The starting design is a 63-residue minibinder with three helices, set against the transcriptional regulator MraZ. Its second helix forms most of the interface, with the first and third touching the target alongside it. All structures here are computed, and each gain or loss in binding reflects how a structure prediction model rates the interface, not a measurement.

Target sequence: MFMGEFHHAIDSKGRLIIPSKFRQEIGDSFVITRGMDGCLFGYPMDQWNKLEAQLDKLPLTKKDARAFTRFFYSAATEVEFDKQGRINLSAPLIKFAKLQKNCVVVGVSDRIEIWDAENWDKFSEEAEENFEDISEKMTDFDF

Starting binder sequence: NPALEEMMARLRILLRQAQRKGEIVAAQFFIMLHVFLEEAREKGEGIPEAVRTAKEFAEALLQ

This is the structural model for those sequences.
């Protein structure tokens, strides 16, 4: 289970320290993908395998399964820790999440998230301000 | 695109409900479906197909 908020700087080569608390739970490697709201998600391999297994069980048409399967696998990159506990983030992932220098690595139960520090602050403020309005607008969903 | 924005808003509600119920795998799929739609919106391509795919996945997860 991942909890907590840790601040680290990304270096000029795109390397970012992952907190030792998270590395102990992750093991040797994990999957990085594009995340919600402009962050990156990190899934431990056991959690990624559960997502894959559930995807295989869904009763979907071949067309819909193919489109999402392409997204599911093509958006994902397996990364390993170096001896200093760093991962190497690709330029496309850095660009997607708009990582400048100060990053926040956040534990969110079964995954970690990697945010640009300024975007993390803005996201947290906006979520608090808009919570009541969002709830009112969503009450008429037909699910 | 209004259908896209409606589906993304719908996925956020489903995510919150799954989290309250402790349905961790379903919650992570709703997140990934939301990211899937964010990518379609950014590219401006295949939006109707992406919305249909996300709707069918979400419905399958809710059965």
């Amino acid at each position: 289970m991942f909890m907590g908020e840790f601040h680290h700087a990304i270096d000029s080569k795109g390397r970012l320290i992952i907190p030792s608390k998270f590395r102990q739970e992750i093991g040797d490697s994990f999957v990085i993908t594009r995340g919600m709201d402009g962050c990156l998600f990190g899934y431990p391999m056991d959690q990624w395998n559960k997502l894959e297994a559930q995807l295989d069980k869904l009763p979907l048409t071949k067309k819909d399964a193919r489109a999402f399967t392409r997204f599911f696998y093509s958006a994902a990159t397996e990364v390993e820790f170096d001896k200093q506990g760093r991962i190497n983030l690709s330029a496309p992932l850095i660009k997607f999440a708009k990582l400048q220098k100060n990053c926040v690595v956040v534990g969110v139960s079964d995954r970690i998230e990697i945010w640009d520090a300024e975007n993390w602050d803005k996201f947290s403020e906006e979520a608090e301000e808009n919570f009541e309005d969002i709830s009112e607008k969503m009450t008429d969903f037909d699910f | 695109n209004p259908a896209l924005e409606e589906m993304m808003a719908r996925l956020r509600i489903l995510l919150r409900q799954a989290q309250r119920k402790g349905e961790i795998v379903a919650a992570q799929f709703f997140i990934m479906l939301h990211v899937f739609l964010e990518e379609a919106r950014e590219k401006g391509e295949g939006i109707p197909e992406a919305v249909r795919t996300a709707k069918e996945f979400a419905e399958a997860l809710l059965q």

Helix 2 lies along a largely hydrophobic surface that includes the target's Met36, Phe41, Tyr43, Leu51, Phe68, Phe71 and Phe72. Helix 1 reaches the target's Met36, Asp37 and C-terminal end, while helix 3 covers its loop from Leu58 to Leu60 and approaches its Asp64. Mutations always refer to the binder. Each variant is built on and compared with the template, meaning the best design so far.

## Variant 1

Met32 in helix 2 touches the target's Trp48 and Phe72, while Phe57 in helix 3 rests on its Leu55, Leu58, Leu60 and Phe68. What do M32H and F57Y do together?

Result: Predicted binding is about the same, and the starting design remains the template. His32 hydrogen-bonds to target Tyr43, and Tyr57 to target Gln54, but the binder shifts and position 57 leaves most of its hydrophobic partners. The two effects may offset each other.

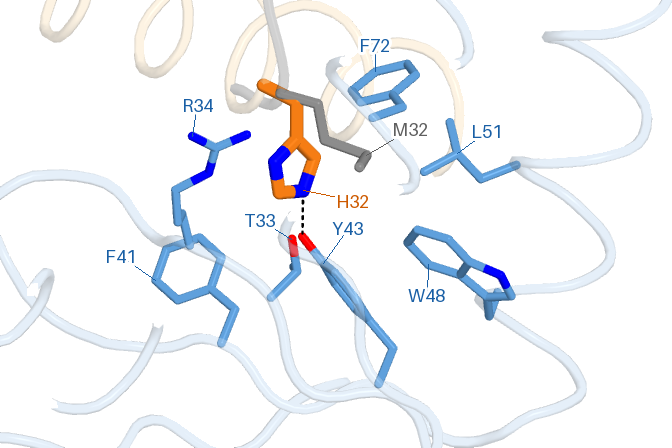
M32H is shown with the old side chain in gray, the new one in orange, and target residues including Tyr43, Trp48 and Phe72 in blue. The close-ups each come from a single predicted structure, whose polar contacts are dashed; the text goes by what most predictions agree on, which may be fewer bonds.

## Variant 2

Glu39 in helix 2 forms a salt bridge with target Arg34 and touches target Phe71. Glu56 in helix 3 sits near target Asp64. How does the design fare with E39D and E56K?

Result: The predicted gain is large, and both mutations enter the template. Asp39 keeps the same partners, while Lys56 forms a salt bridge with target Asp64. Turning repulsion into attraction is a plausible reason, although this variant does not separate the two mutations.

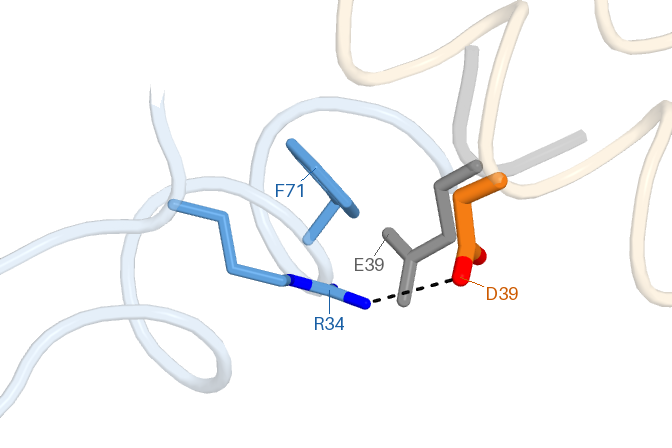
E39D is shown beside the target's Arg34 and Phe71.

## Variant 3

Phe36 in helix 2 lies against the target's Ala67, Phe68 and Phe71, and the binder's Lys56 pairs with target Asp64. What follows from F36L and K56T?

Result: A large predicted loss follows, so neither is kept. Leu36 no longer reaches target Ala67, and Thr56 finds no lasting partner. Reduced hydrophobic packing and the missing salt bridge may both contribute.

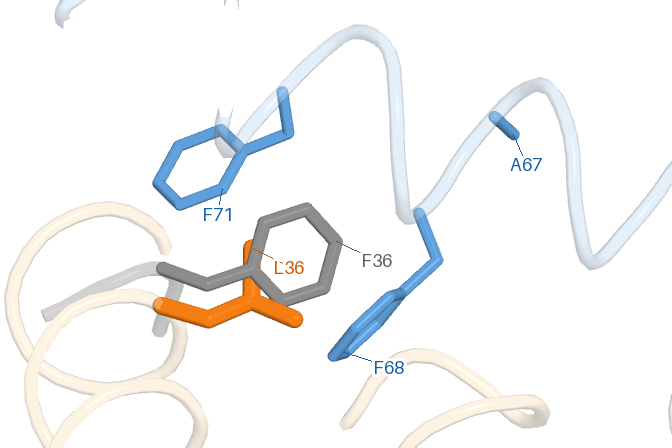
F36L appears with the target's Ala67, Phe68 and Phe71.

## Variant 4

Gln28 in helix 2 hydrogen-bonds to the target's Gln47 and touches its Tyr43 and Leu51. With binder Lys56 still paired to target Asp64, what is the effect of Q28S and K56A?

Result: This is a predicted loss, and the template stays. Ser28 retains only target Leu51, while Ala56 just grazes the target's Leu60 and Asp64. Both side chains seem too short for the polar interactions their predecessors make.

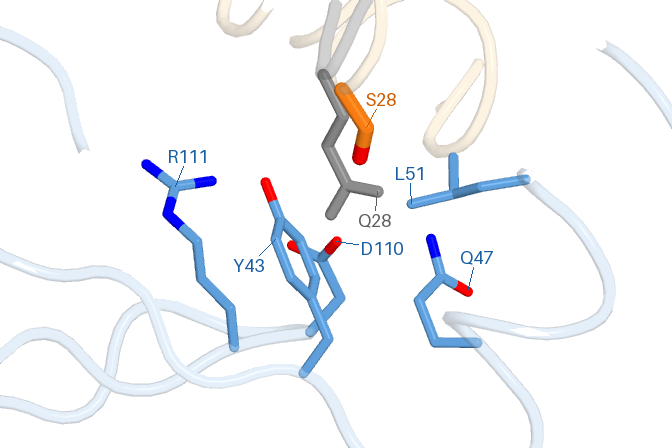
Q28S is drawn among target residues including Tyr43, Gln47 and Leu51.

## Variant 5

Ile13 in helix 1 has no consistent target contact in the template, and Leu33 in helix 2 meets target Phe68. What happens with I13V and L33F?

Result: The pair brings a large predicted loss and is dropped. Val13 touches target Phe141 and Phe33 still meets target Phe68, but the binder moves, and its Phe29 loses the target's Phe68 and Phe72. The bulkier ring at position 33 may crowd the interface, though a role for I13V cannot be excluded.

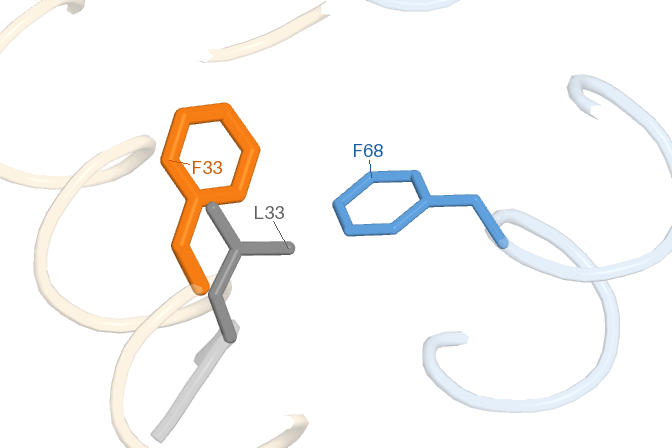
L33F is shown next to the target's Phe68.

## Variant 6

Phe29 in helix 2 spans the target's Leu51, Gln54, Leu55, Phe68 and Phe72. Leu61 in helix 3 touches target Leu58. How do F29P and L61V compare with the template?

Result: They give a predicted loss and are not carried forward. Val61 keeps its partner, but Pro29 reaches only target Gln54. Proline gives up packing against the target's leucines and lacks the backbone NH that helps hold a helix together, either of which could explain the loss.

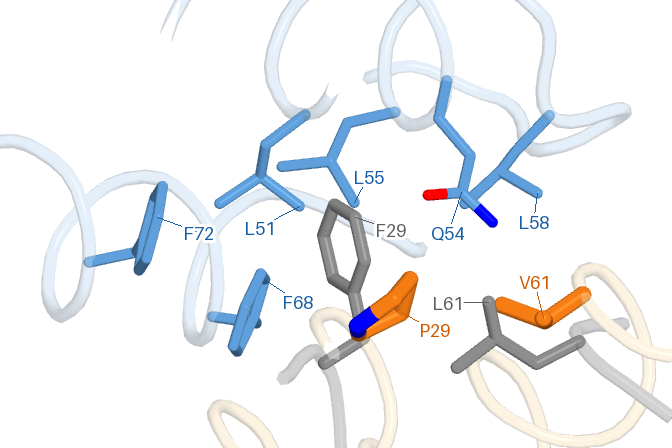
F29P and L61V appear with the target's Leu51, Gln54, Leu55, Leu58, Phe68 and Phe72.

## Variant 7

Arg16 in helix 1 has no regular partner on the target, whereas binder Asp39 pairs with target Arg34 and touches target Phe71. What do R16L and D39L change?

Result: The outcome is a predicted loss, leaving the template as it is. Leu16 stays off the target, and Leu39 touches the target's Arg34, Phe71 and Phe96 without a salt bridge. A polar side chain may suit the space beside that arginine better, but the mutations are not tested separately.

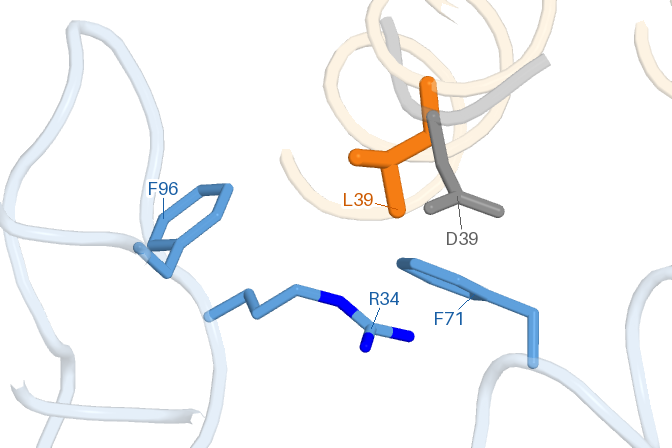
D39L is shown with the target's Arg34, Phe71 and Phe96.

## Variant 8

Val35 in helix 2 sits against the target's Arg34, Gly35, Met36 and Phe71, and Ala60 in helix 3 against its Leu58, Pro59 and Leu60. How does the interface respond to V35W and A60W?

Result: It suffers a large predicted loss, and neither mutation is kept. Trp35 hydrogen-bonds to the backbone of target Gly35, and Trp60 touches the target's Lys57 and Pro59. The binder is displaced, however, suggesting that one or both tryptophans need more room than these sites offer.

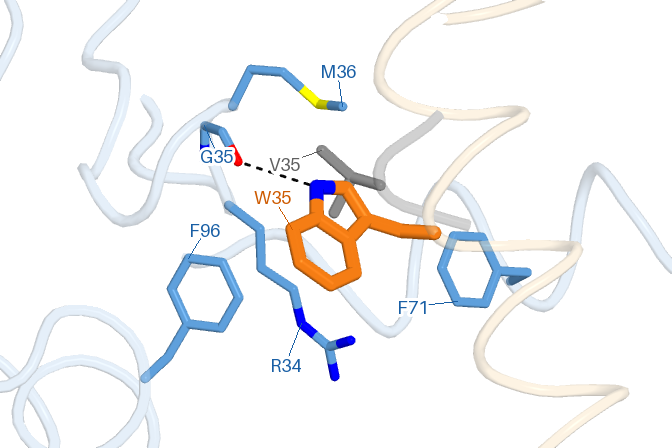
V35W is drawn with the target's Arg34, Gly35, Met36, Phe71 and Phe96.

## Variant 9

Lys56 in helix 3 lies against target Asp64 and forms a salt bridge with it. What does K56R do alone?

Result: There is a predicted loss, so lysine stays. Arg56 only brushes the target's Leu60 and Asp64, and the salt bridge is gone. Positive charge alone appears insufficient, perhaps because arginine's broad, flat end fits this site less well than lysine's compact amino group.

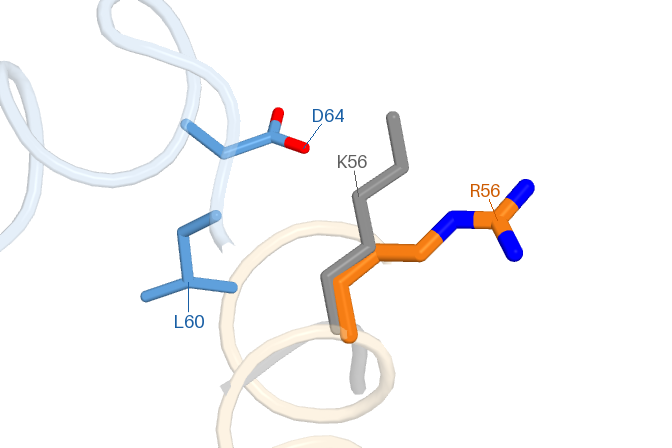
K56R appears beside the target's Leu60 and Asp64.

## Variant 10

Ile24, early in helix 2, touches Asp110 in a target loop. What comes of I24Y?

Result: The prediction is essentially unchanged, and the template keeps isoleucine. Tyr24 makes only glancing contact with target Asp110, which suggests that this contact contributes little.

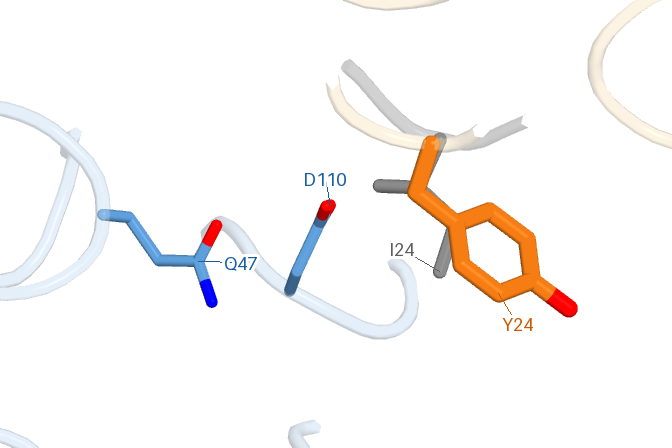
I24Y is shown with the target's Gln47 and Asp110.

## Variant 11

Leu15 in helix 1 and His34 in helix 2 both lean on target Met36. How do L15I and H34Y fare?

Result: They produce a predicted loss and are set aside. Both new side chains still touch target Met36, and little changes elsewhere, so the contacts offer no clear explanation.

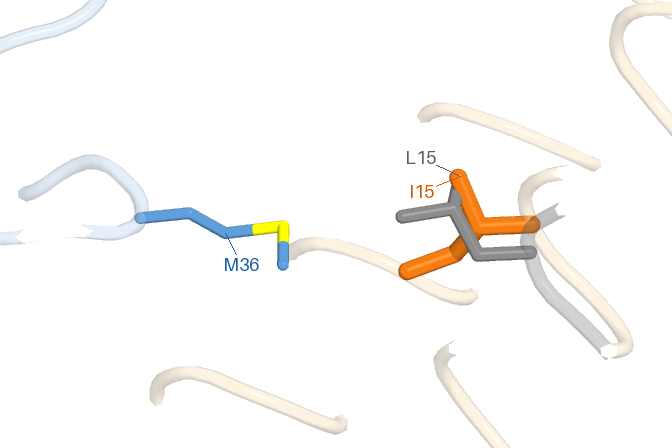
L15I is drawn next to the target's Met36.

## Variant 12

Ile31 in helix 2 contacts the target's Met36 and Phe41. What is the effect of I31E?

Result: A predicted gain brings Glu31 into the template. It keeps both contacts and adds a salt bridge to Arg111 on a target strand. Glutamate probably suits this spot because its carbon stem can lie on the hydrophobic residues while its charged tip reaches the arginine.

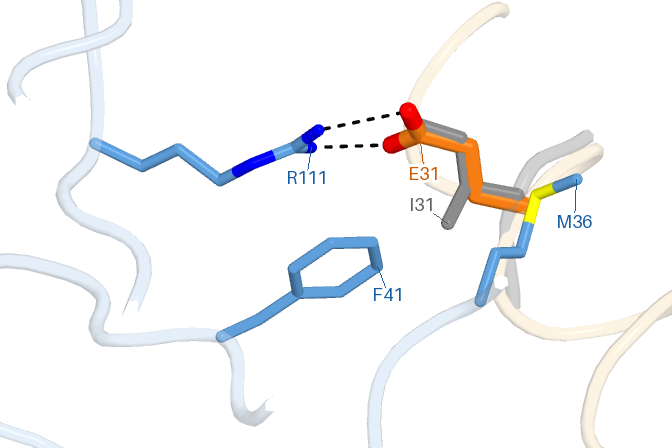
I31E appears with the target's Met36, Phe41 and Arg111.

## Variant 13

In this template, binder Gln28 touches the target's Tyr43 and Gln47, hydrogen-bonding to the latter. What happens with Q28V?

Result: The predicted loss is large, and glutamine stays. Val28 touches the target's Tyr43 and Leu51 but cannot make the hydrogen bond. Serine also loses that bond in variant 4, so both reach and polarity seem to matter here. Valine's weaker preference for helices may add to the cost.

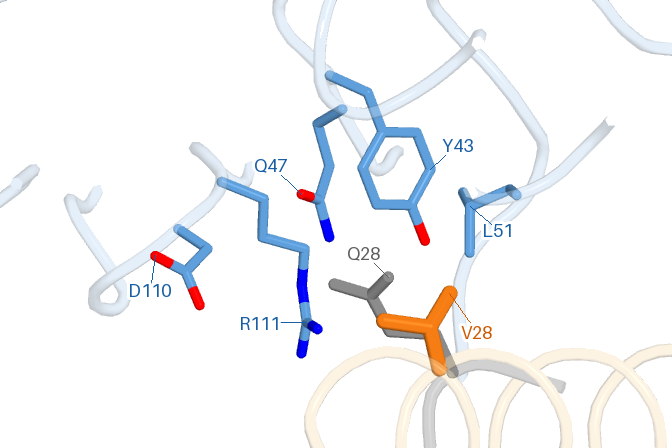
Q28V is shown among target residues including Tyr43, Gln47 and Leu51.

## Variant 14

Met32 in helix 2 now rests against the target's Trp48, Phe68 and Phe72. What does M32H do by itself?

Result: It yields a predicted gain and joins the template. His32 sits among the target's Phe41, Tyr43, Phe68 and Phe72 and hydrogen-bonds to that tyrosine. A ring with a polar nitrogen seems to suit this aromatic pocket, even though binder Asp39 loses its salt bridge. F57Y may mask this benefit in variant 1, but the templates also differ.

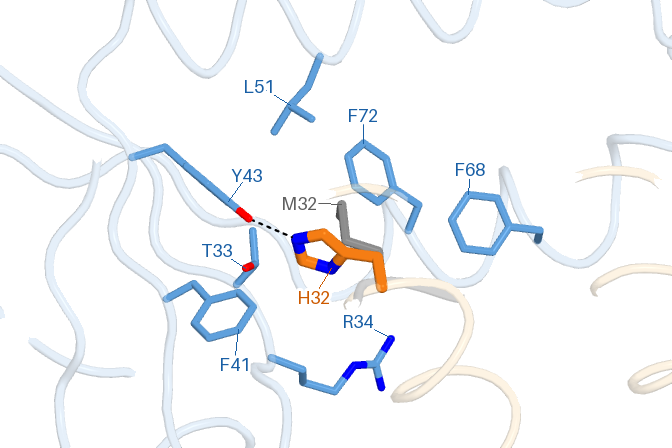
M32H is drawn with target residues including Phe41, Tyr43, Phe68 and Phe72.

## Variant 15

Arg16 in helix 1 now just skims target Met138. How does R16M compare?

Result: Predicted binding holds about level, and the mutation is not adopted. Met16 makes no persistent contact with the target, consistent with a position outside the main interface.

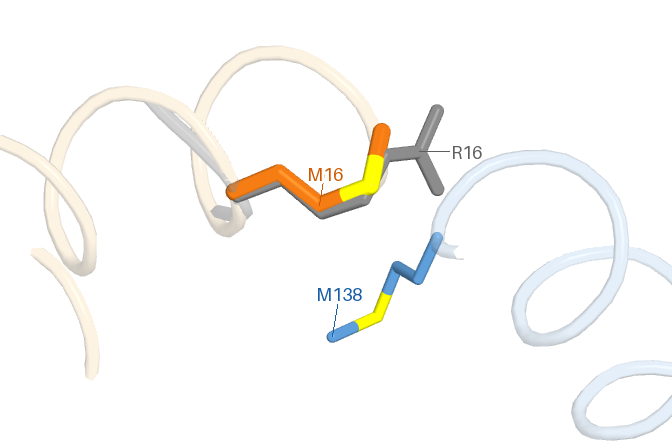
R16M is shown with the target's Met138.

## Variant 16

In helix 2, Ala26 has no stable target contact, while Phe29 touches the target's Leu51, Gln54, Leu55, Phe68 and Phe72. What follows from A26N and F29L?

Result: Together they give a predicted gain, and both are carried forward. Asn26 hydrogen-bonds to target Gln54. Leu29 lets go of the two phenylalanines but keeps the target's Leu51, Gln54 and Leu55. The gain could come from the new bond, an easier fit for leucine, or both.

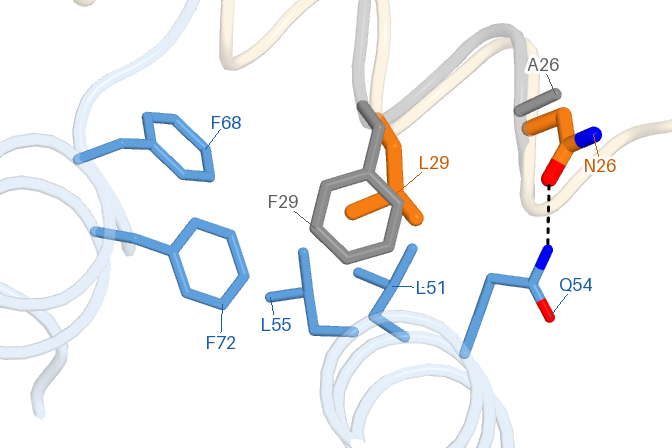
F29L and A26N appear with the target's Leu51, Gln54, Leu55, Phe68 and Phe72.

## Variant 17

Also in helix 2, Val25 touches the target's Lys50, Leu51 and Gln54, and Val35 meets its Arg34, Gly35, Met36, Phe71 and Phe96. What do V25I and V35S do?

Result: There is no appreciable predicted change, so the template stands. Ile25 keeps the same partners. Ser35 still touches target Phe71 and hydrogen-bonds to the backbone of target Gly35, while binder Glu42 gains a salt bridge to target Lys98. New polar interactions may balance the lost packing.

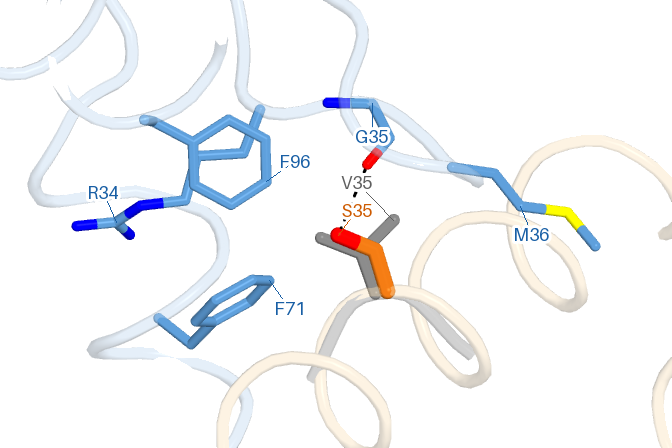
V35S is shown with the target's Arg34, Gly35, Met36, Phe71 and Phe96.

## What MraZ wants from a binder

The best design overall is variant 16, which carries A26N, F29L, I31E, M32H, E39D and E56K. It shows a large predicted gain over the start, and its interface is modelled with confidence.

Final binder sequence: NPALEEMMARLRILLRQAQRKGEIVNAQLFEHLHVFLEDAREKGEGIPEAVRTAKKFAEALLQ

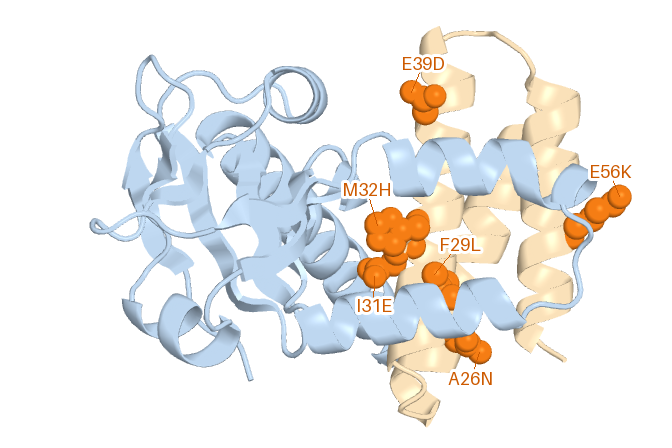
The final complex is shown with the target in pale blue, the binder in pale orange, and side chains that differ from the start as orange spheres.

The predictions favor a hydrophobic face on helix 2, supported by helix 3. The binder's Leu29, Leu33, Phe36 and Phe57 cover the target's leucines and phenylalanines. Compact side chains appear to suit positions 35 and 60, with valine or serine at the former and alanine at the latter.

Within and around that face, they favor polar side chains that reach specific partners. Single mutations support Gln28 for target Gln47, Glu31 for target Arg111, His32 for target Tyr43 and Lys56 for target Asp64. The binder's Asn26, Leu29 and Asp39 arrive only in paired mutations, so their individual value is less certain. Positions 16 and 24 tolerate the single changes tried.

The predictions argue against valine at position 28 and against replacing lysine at 56, even with arginine. With the caution that paired mutations require, they also discourage proline within helix 2, serine at 28, leucine at 36 or 39, and bulky aromatic rings at 33, 35 and 60.